Nanobody edits against ribosomal protein uL29

The site posed a problem of mixed chemistry: a largely helical surface on which leucines and other nonpolar side chains lay among arginines and a lysine. A binder had to cover the oily parts without stranding the charges away from water. The target was large ribosomal subunit protein uL29 from Gammaproteobacteria, and the binder was a 120-residue nanobody. All structures and binding effects here were computed, and none was measured.

Target sequence: MNISELREKSEVELQQELQAQLLKSLKLRFSAANQELKQMHLLKQVRRLIARVKTVLVEKRNAKS

Starting nanobody: QVQLQESGGGLVQAGGSLRLSCAASGSTFDYLITGWYRQAPGKQRELVAAIISSTKTVYANSVKGRFTISRDNAANTVYLQMNSLKPEDTAVYYCNVDVFTSSGDIEDYWGQGTQVTVSS

A model of the two together, with the target as the first chain:
């Protein structure tokens, strides 16, 4: 999901996505201890999505008028 | 940059209790995940407990009902209360945080670990 798609979501939807991705990140971090390359790639993707969600949430909070 | 310092480990008899502390210092960031992990000799590091965002907690099944994670925001410290300790809880316990930085990145930080040894 790219940042343009995230900007179309409400703050409530973004908070729900953030919680889901944080939980997913925890599950992948546990699996990454098994040294599987695919799990390391997925962890990076999830962290990138979390950063994008947080970025859009900050944008929406700053743009309130 | 965040520095994490664990304390409260030690030797305790089975059935006993310990409370671990993790004090965070350095830059103030948006804390996304704060957690405790452990690694026993010859085993992989495993998640024990975590706080997601501000209030949601997650526990490993092996510690549910015995361990409680909590956070004191005023002291910028996270705790792990460990009750009904068993020899299989023997491990080095690590504090870990994931933060959202002002530059828009996610960074993770680890403490050096504190040894917990549970004797029979």
């Amino acid at each position: 999901m790219n940042i343009s798609e995230l900007r179309e979501k409400s703050e409530v939807e973004l908070q729900q996505e953030l919680q889901a991705q944080l939980l997913k990140s925890l599950k992948l971090r546990f699996s990454a201890a098994n040294q599987e390359l695919k799990q390391m790639h997925l962890l990076k993707q999830v962290r990138r999505l979390i950063a994008r969600v947080k970025t859009v949430l900050v944008e929406k909070r700053n743009a309130k008028s | 940059q965040v520095q994490l310092q664990e304390s409260g480990g030690g030797l305790v008899q089975a059935g006993g209790s310990l409370r671990l502390s993790c004090a965070a210092s350095g830059s103030t960031f948006d804390y996304l995940i704060t957690g405790w992990y452990r690694q026993a000799p010859g085993k992989q590091r495993e998640l024990v407990a975590a706080i997601i965002s501000s209030t949601k907690t997650v526990y490993a099944n092996s510690v549910k009902g015995r361990f409680t994670i909590s956070r004191d925001n005023a002291a910028n410290t996270v705790y792990l209360q460990m009750n009904s300790l068993k020899p299989e809880d023997t491990a080095v316990y690590y504090c870990n945080v994931d933060v959202f930085t002002s530059s828009g990145d996610i960074e993770d930080y680890w403490g050096q670990g504190t040894q917990v040894t549970v004797s029979s």

Numbering runs sequentially along each chain, without an antibody scheme. In the starting model, the binder's CDR2 and nearby framework covered target L22, L23, L26 and F30. CDR1 reached target L22 and K54, while CDR3 met target R29, R47, I50, A51 and K54. Each mutant was made from the current lead, initially this design, and compared with it.

Flag on L32→W: a large predicted affinity loss. This CDR1 leucine had rested against target L22 and K54, but with tryptophan no reliable binding arrangement emerged. The indole may have been too bulky for the space, and the edit was dropped.

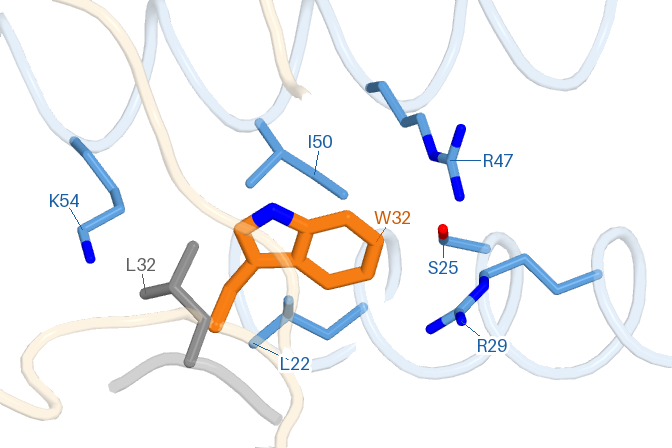
L32→W near target L22, I50 and K54, with the old side chain gray, the new one orange and target residues blue. Each close-up shows one of several predicted models, with close polar atoms joined by dashes; some don't hold up in repeat predictions, and the text doesn't count them.

My guess from the model was that K56→G left binding about unchanged. The CDR2 lysine had only grazed target Q19, and glycine made no lasting contact. Binder D108 also lost its packing against target R47. The lysine seemed to contribute little, and the current lead stayed.

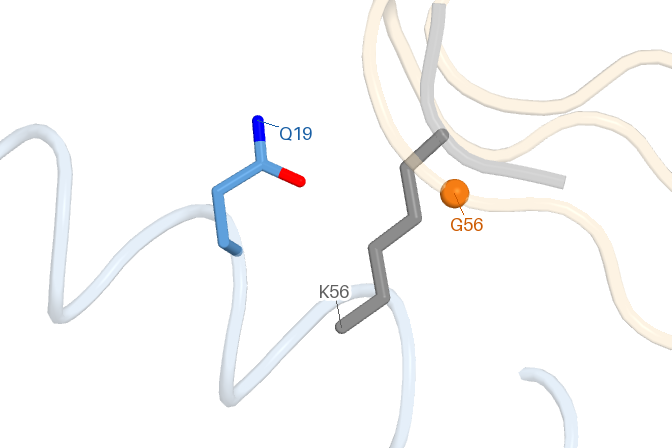
K56→G beside target Q19.

Under L32→P, predicted affinity went down. Proline kept the contact with target L22 but no longer reached K54. Binder K56 picked up target L23 and binder F100 picked up target I50, yet CDR3 lost its packing on target A51 and the salt bridge from binder D98 to target R47. A short, rigid residue may have shifted how the loops sat. Leucine was kept.

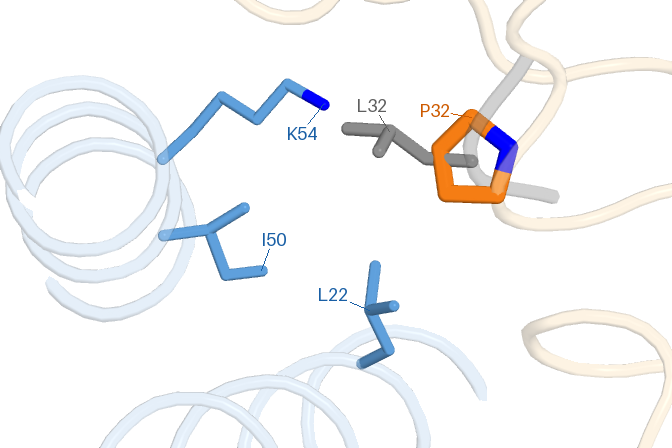
L32→P with target L22, I50 and K54.

Flag on I106→E: a predicted drop in affinity. The CDR3 isoleucine had packed against target R47, I50 and A51, and the mutant could not be placed with confidence. Despite the nearby arginine, a carboxylate was probably a poor cover for this mostly nonpolar patch. The edit was discarded.

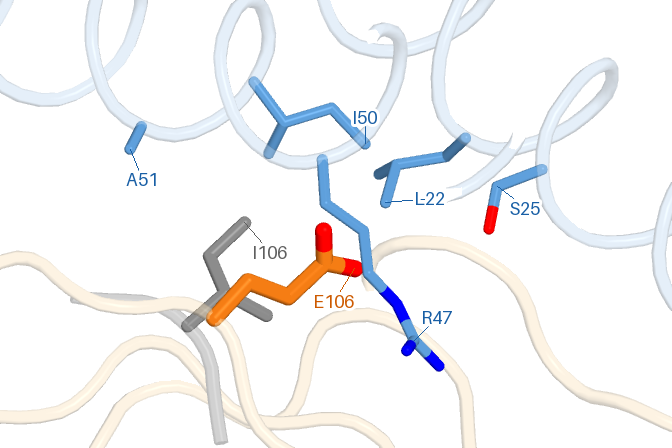
I106→E near target R47, I50 and A51.

My guess, on the computed result, was that D98→G weakened binding greatly. The CDR3 aspartate had formed salt bridges with target R29 and R47; without it, the model settled on no dependable complex. Those arginines likely needed a negative partner here, so glycine was not adopted.

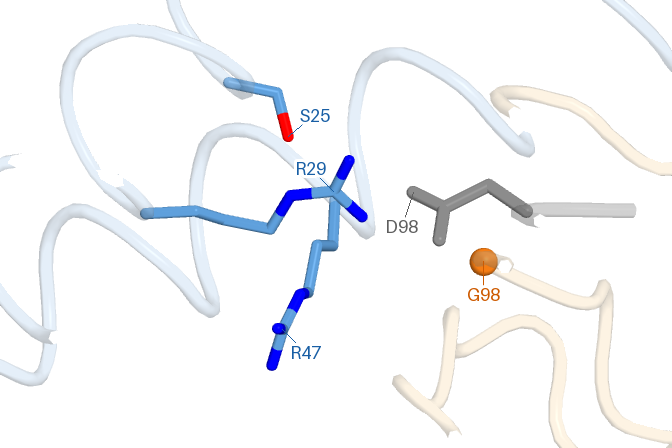
D98→G with target R29 and R47.

Under V58→L, modelled affinity held roughly steady. The CDR2 valine had touched target L26, and leucine extended this to L23 and F30. However, binder L32 left target L22, binder L47 left target L26, and binder N96 lost its hydrogen bond to target R29. Gains and losses may have cancelled, and valine remained.

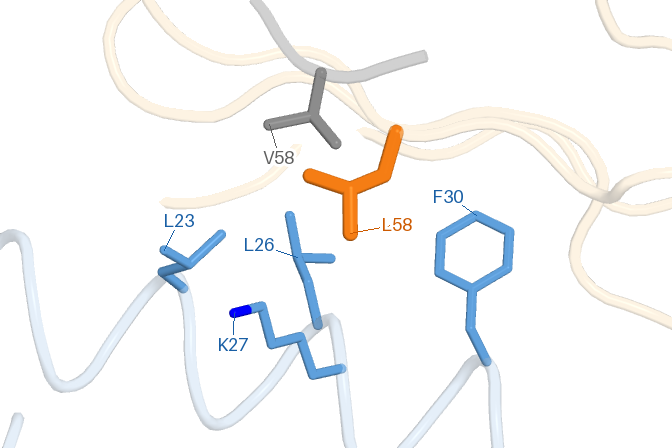
V58→L among target L23, L26 and F30.

Flag on F100→D: a steep fall in predicted affinity. The CDR3 ring had lain against target A51 and K54, whereas aspartate gave no trustworthy pose. A possible charge pair with the lysine apparently could not replace a broad nonpolar face. The current lead was unchanged.

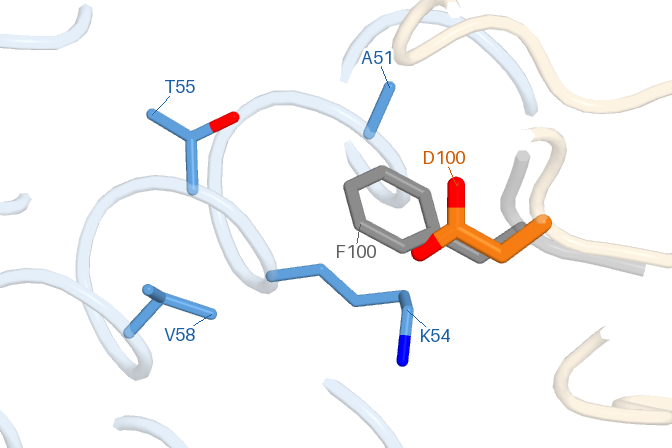
F100→D near target A51, K54, T55 and V58.

My guess from the prediction was that D98→E strengthened binding. Glutamate kept the salt bridges to target R29 and R47, and binder V58 and A60 gained packing on target F30. Binder L32 lost target L22, binder L47 lost target L26, and binder N96 lost its hydrogen bond to target R29. The extra methylene perhaps preserved the charge pairing while letting the nanobody settle toward target F30. This mutant became the current lead.

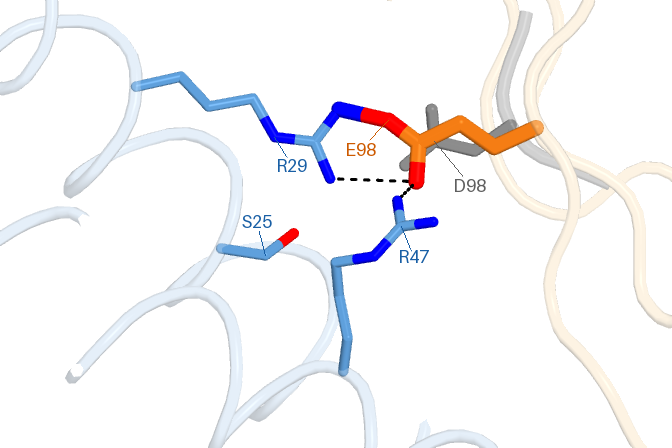
D98→E with target S25, R29 and R47.

Under I52→Y, computed affinity went up. The CDR2 tyrosine packed on target L22, L23 and L26, just as isoleucine had, and binder L47 regained target L26. The broader ring plausibly covered these leucines more fully. The mutant, now carrying E98 and Y52, became the current lead.

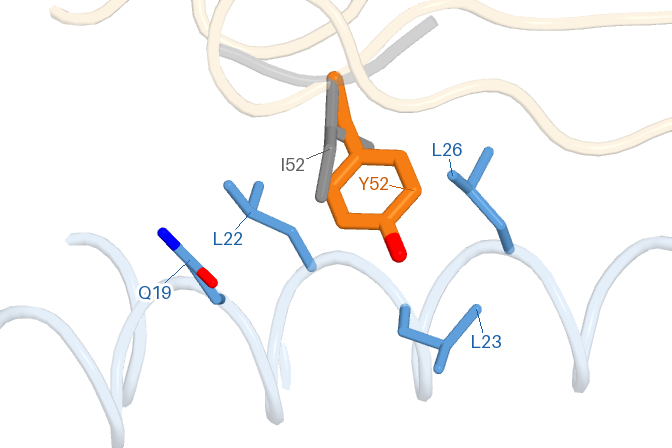
I52→Y against target L22, L23 and L26.

Flag on L32→Y: a large predicted loss of affinity. In the current lead, leucine packed on target K54; tyrosine lay on target L22 instead. Binder F100 gained target I50, but the salt bridge from binder D30 to target K54 disappeared, as did the contact of binder L47 with target L26. Together with tryptophan and proline, this suggested that the position favored leucine's size and flexibility. The edit was dropped.

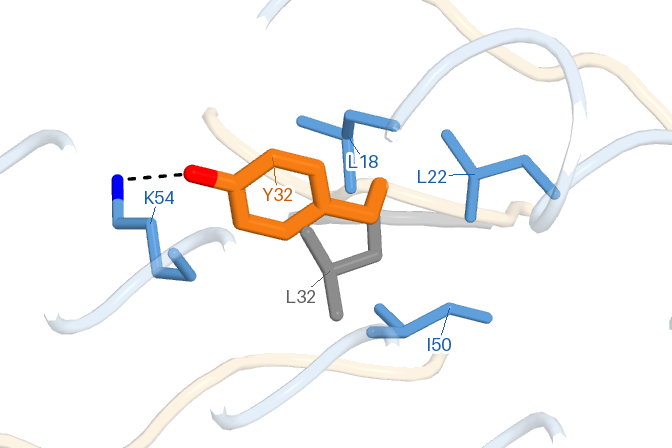
L32→Y near target L18, L22, I50 and K54.

My guess from the model was that D108→E weakened binding sharply. The CDR3 aspartate had paired with target R47, while glutamate held no stable contact with the target. Since the charge was the same, the longer side chain may have been awkward to accommodate. Aspartate stayed.

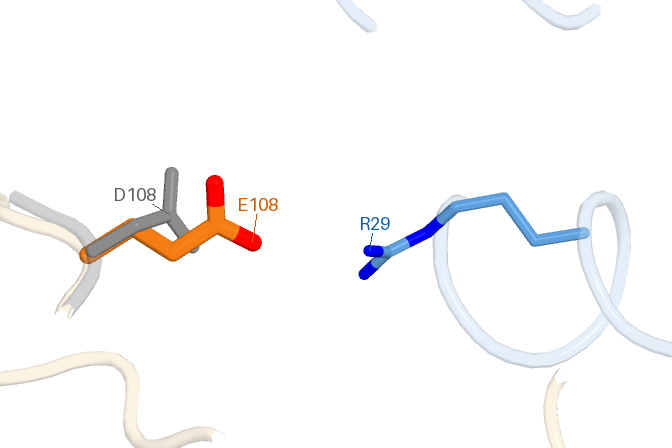
D108→E near target R29, with the old binder laid onto the new pose.

Under F100→L, predicted affinity fell a long way. The phenylalanine's packing on target A51 and K54 gave way to a complex too uncertain to interpret. With both leucine and aspartate faring badly, the ring's size or flat shape seemed to matter beyond hydrophobicity alone. Phenylalanine was retained.

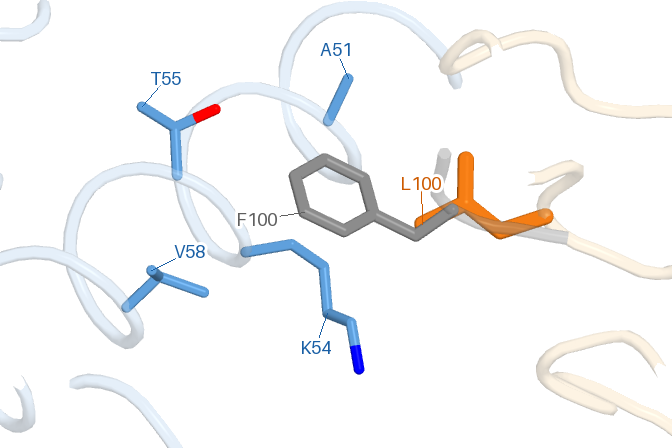
F100→L with target A51, K54, T55 and V58.

Flag on Y59→I: little predicted effect on affinity. Either residue at this CDR2 position merely brushed target F30, although binder L47 slipped off target L26 in the mutant. The position appeared peripheral, and the current lead stood.

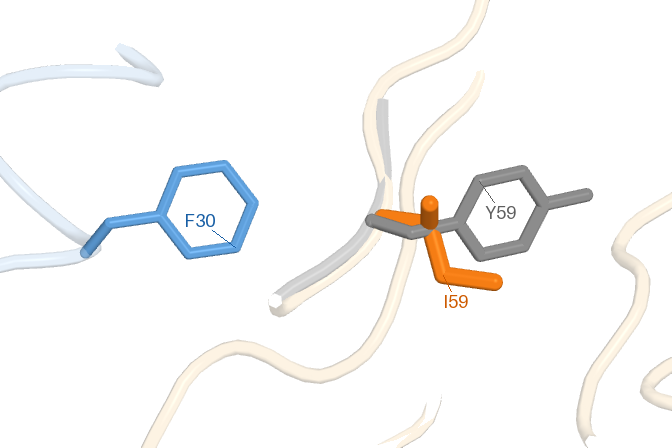
Y59→I beside target F30.

My guess, given the computation, was that E98→Y made binding much weaker. Tyrosine removed the charge that had paired with target R29 and R47, and no convincing pose was found. Small glycine and large tyrosine had both fared badly, pointing to a need for the carboxylate itself. Glutamate was kept.

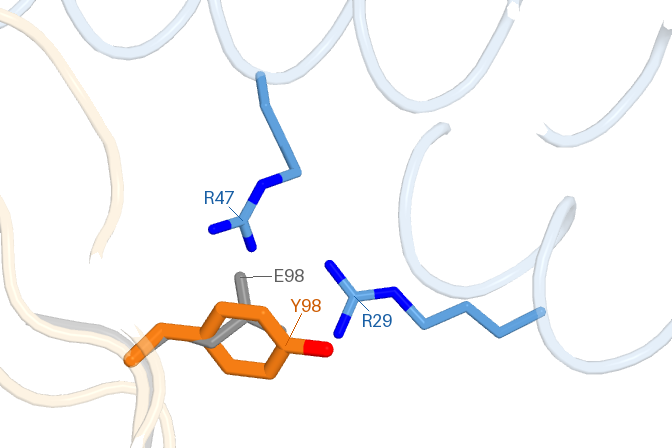
E98→Y near target R29 and R47, with the variant laid onto the earlier design's pose.

Under I33→F, modelled affinity dropped heavily. The CDR1 phenylalanine kept isoleucine's contacts with target L22 and L26 and added R29. Binder L32 gained target I50, and binder I106 gained a backbone hydrogen bond to target R47, while binder L47 lost target L26. These contacts did not explain so large a decline, though crowding near target R29 was conceivable. The edit was set aside.

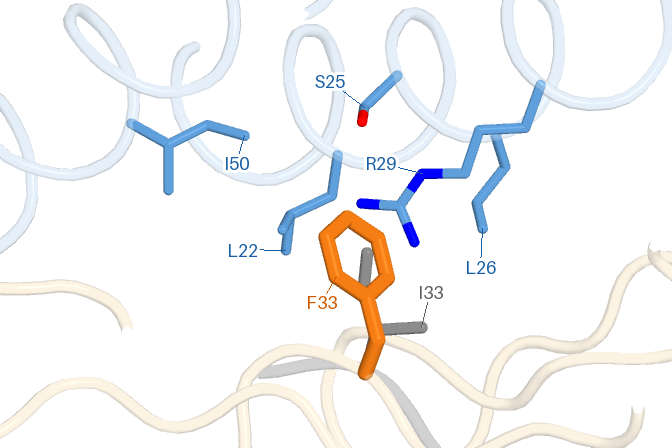
I33→F with target L22, L26 and R29.

Flag on D108→S: predicted affinity about the same. Serine gave up the salt bridge and scarcely reached target R47, and binder L47 lost target L26. The bridge therefore looked dispensable, perhaps because binder E98 still paired with that arginine. Its loss alone was thus unlikely to explain the glutamate result at 108, where length seemed the better suspect. The current lead kept aspartate.

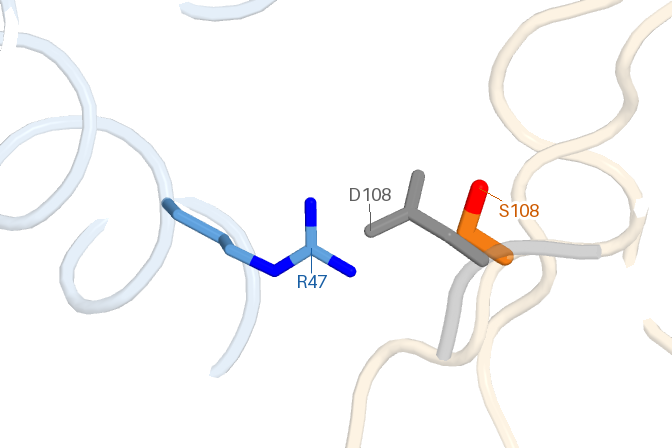
D108→S beside target R47.

My guess from the prediction was that Y52→T weakened binding. Threonine kept target L22 and hydrogen-bonded to Q19, but gave up L23 and L26. Binder S54 also bonded to and packed on target Q19, while binder L47 lost target L26. The new polar contacts apparently did not repay the uncovering of the leucines, so tyrosine stayed.

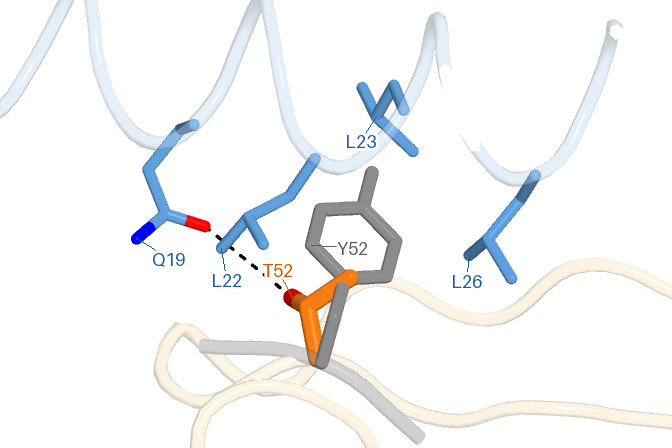
Y52→T near target Q19, L22, L23 and L26.

Under S53→N, computed affinity hardly moved. The CDR2 serine had skimmed target Q19 and L22; asparagine packed against Q19 and formed a hydrogen bond with it. Such a bond at the edge of the site may simply have replaced one to water. The edit was not carried forward.

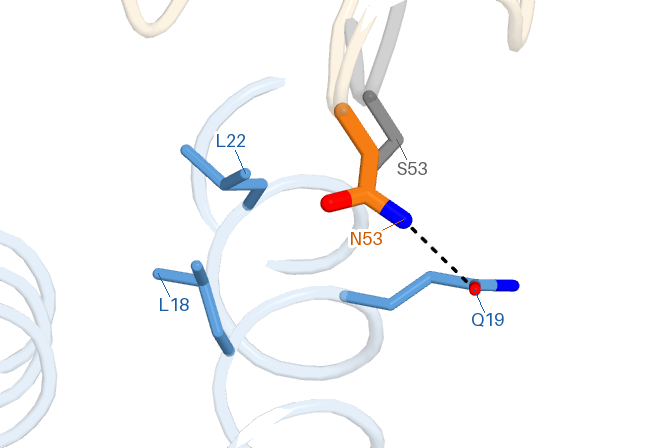
S53→N with target L18, Q19 and L22.

Flag on I106→K: a large predicted affinity loss. Isoleucine's packing on target R47, I50 and A51 was replaced by no credible bound arrangement. Both charges had now fared poorly here, consistent with a need for nonpolar cover, and lysine may also have been repelled by target R47. The edit was discarded.

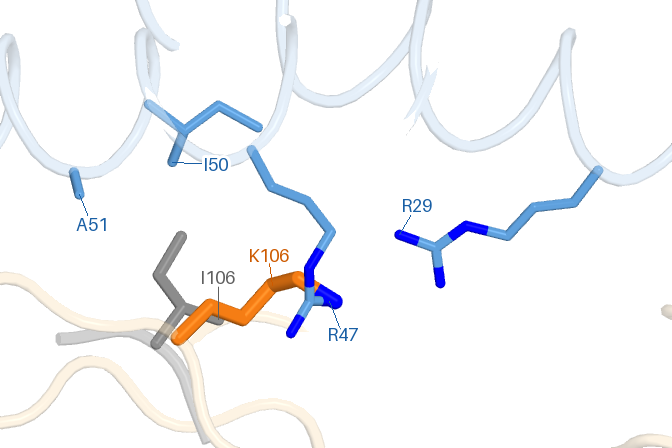
I106→K near target R29, R47, I50 and A51, with the variant laid onto the earlier design's pose.

The best design overall carried I52→Y/D98→E. It was predicted to bind far better than the start, with moderate confidence in its interface.

Final nanobody: QVQLQESGGGLVQAGGSLRLSCAASGSTFDYLITGWYRQAPGKQRELVAAIYSSTKTVYANSVKGRFTISRDNAANTVYLQMNSLKPEDTAVYYCNVEVFTSSGDIEDYWGQGTQVTVSS

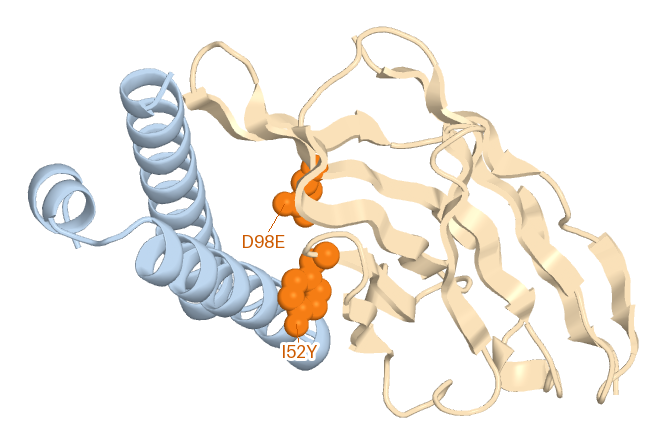
The whole final complex, with the target pale blue, the binder pale orange and the side chains changed by I52→Y/D98→E as orange spheres.

The predictions favored a carboxylate at binder 98, preferably glutamate, to meet target R29 and R47, with closely fitted nonpolar residues on either side. Tyrosine at binder 52 suited target L22, L23 and L26, while binder L47, V58 and A60 covered target F30. Phenylalanine at binder 100 suited target A51 and K54, and isoleucine at 106 suited target R47, I50 and A51. In CDR1 the models preferred to keep leucine at 32 and isoleucine at 33, beside the salt bridge from binder D30 to target K54.

The edits tried at binder 53, 56, 58 and 59 made little predicted difference, as did serine at 108. The predictions argued against aromatics at binder 32 or 33, proline at 32, threonine in place of Y52, an uncharged residue at 98, a smaller residue at 100, either charge at 106, and glutamate at 108.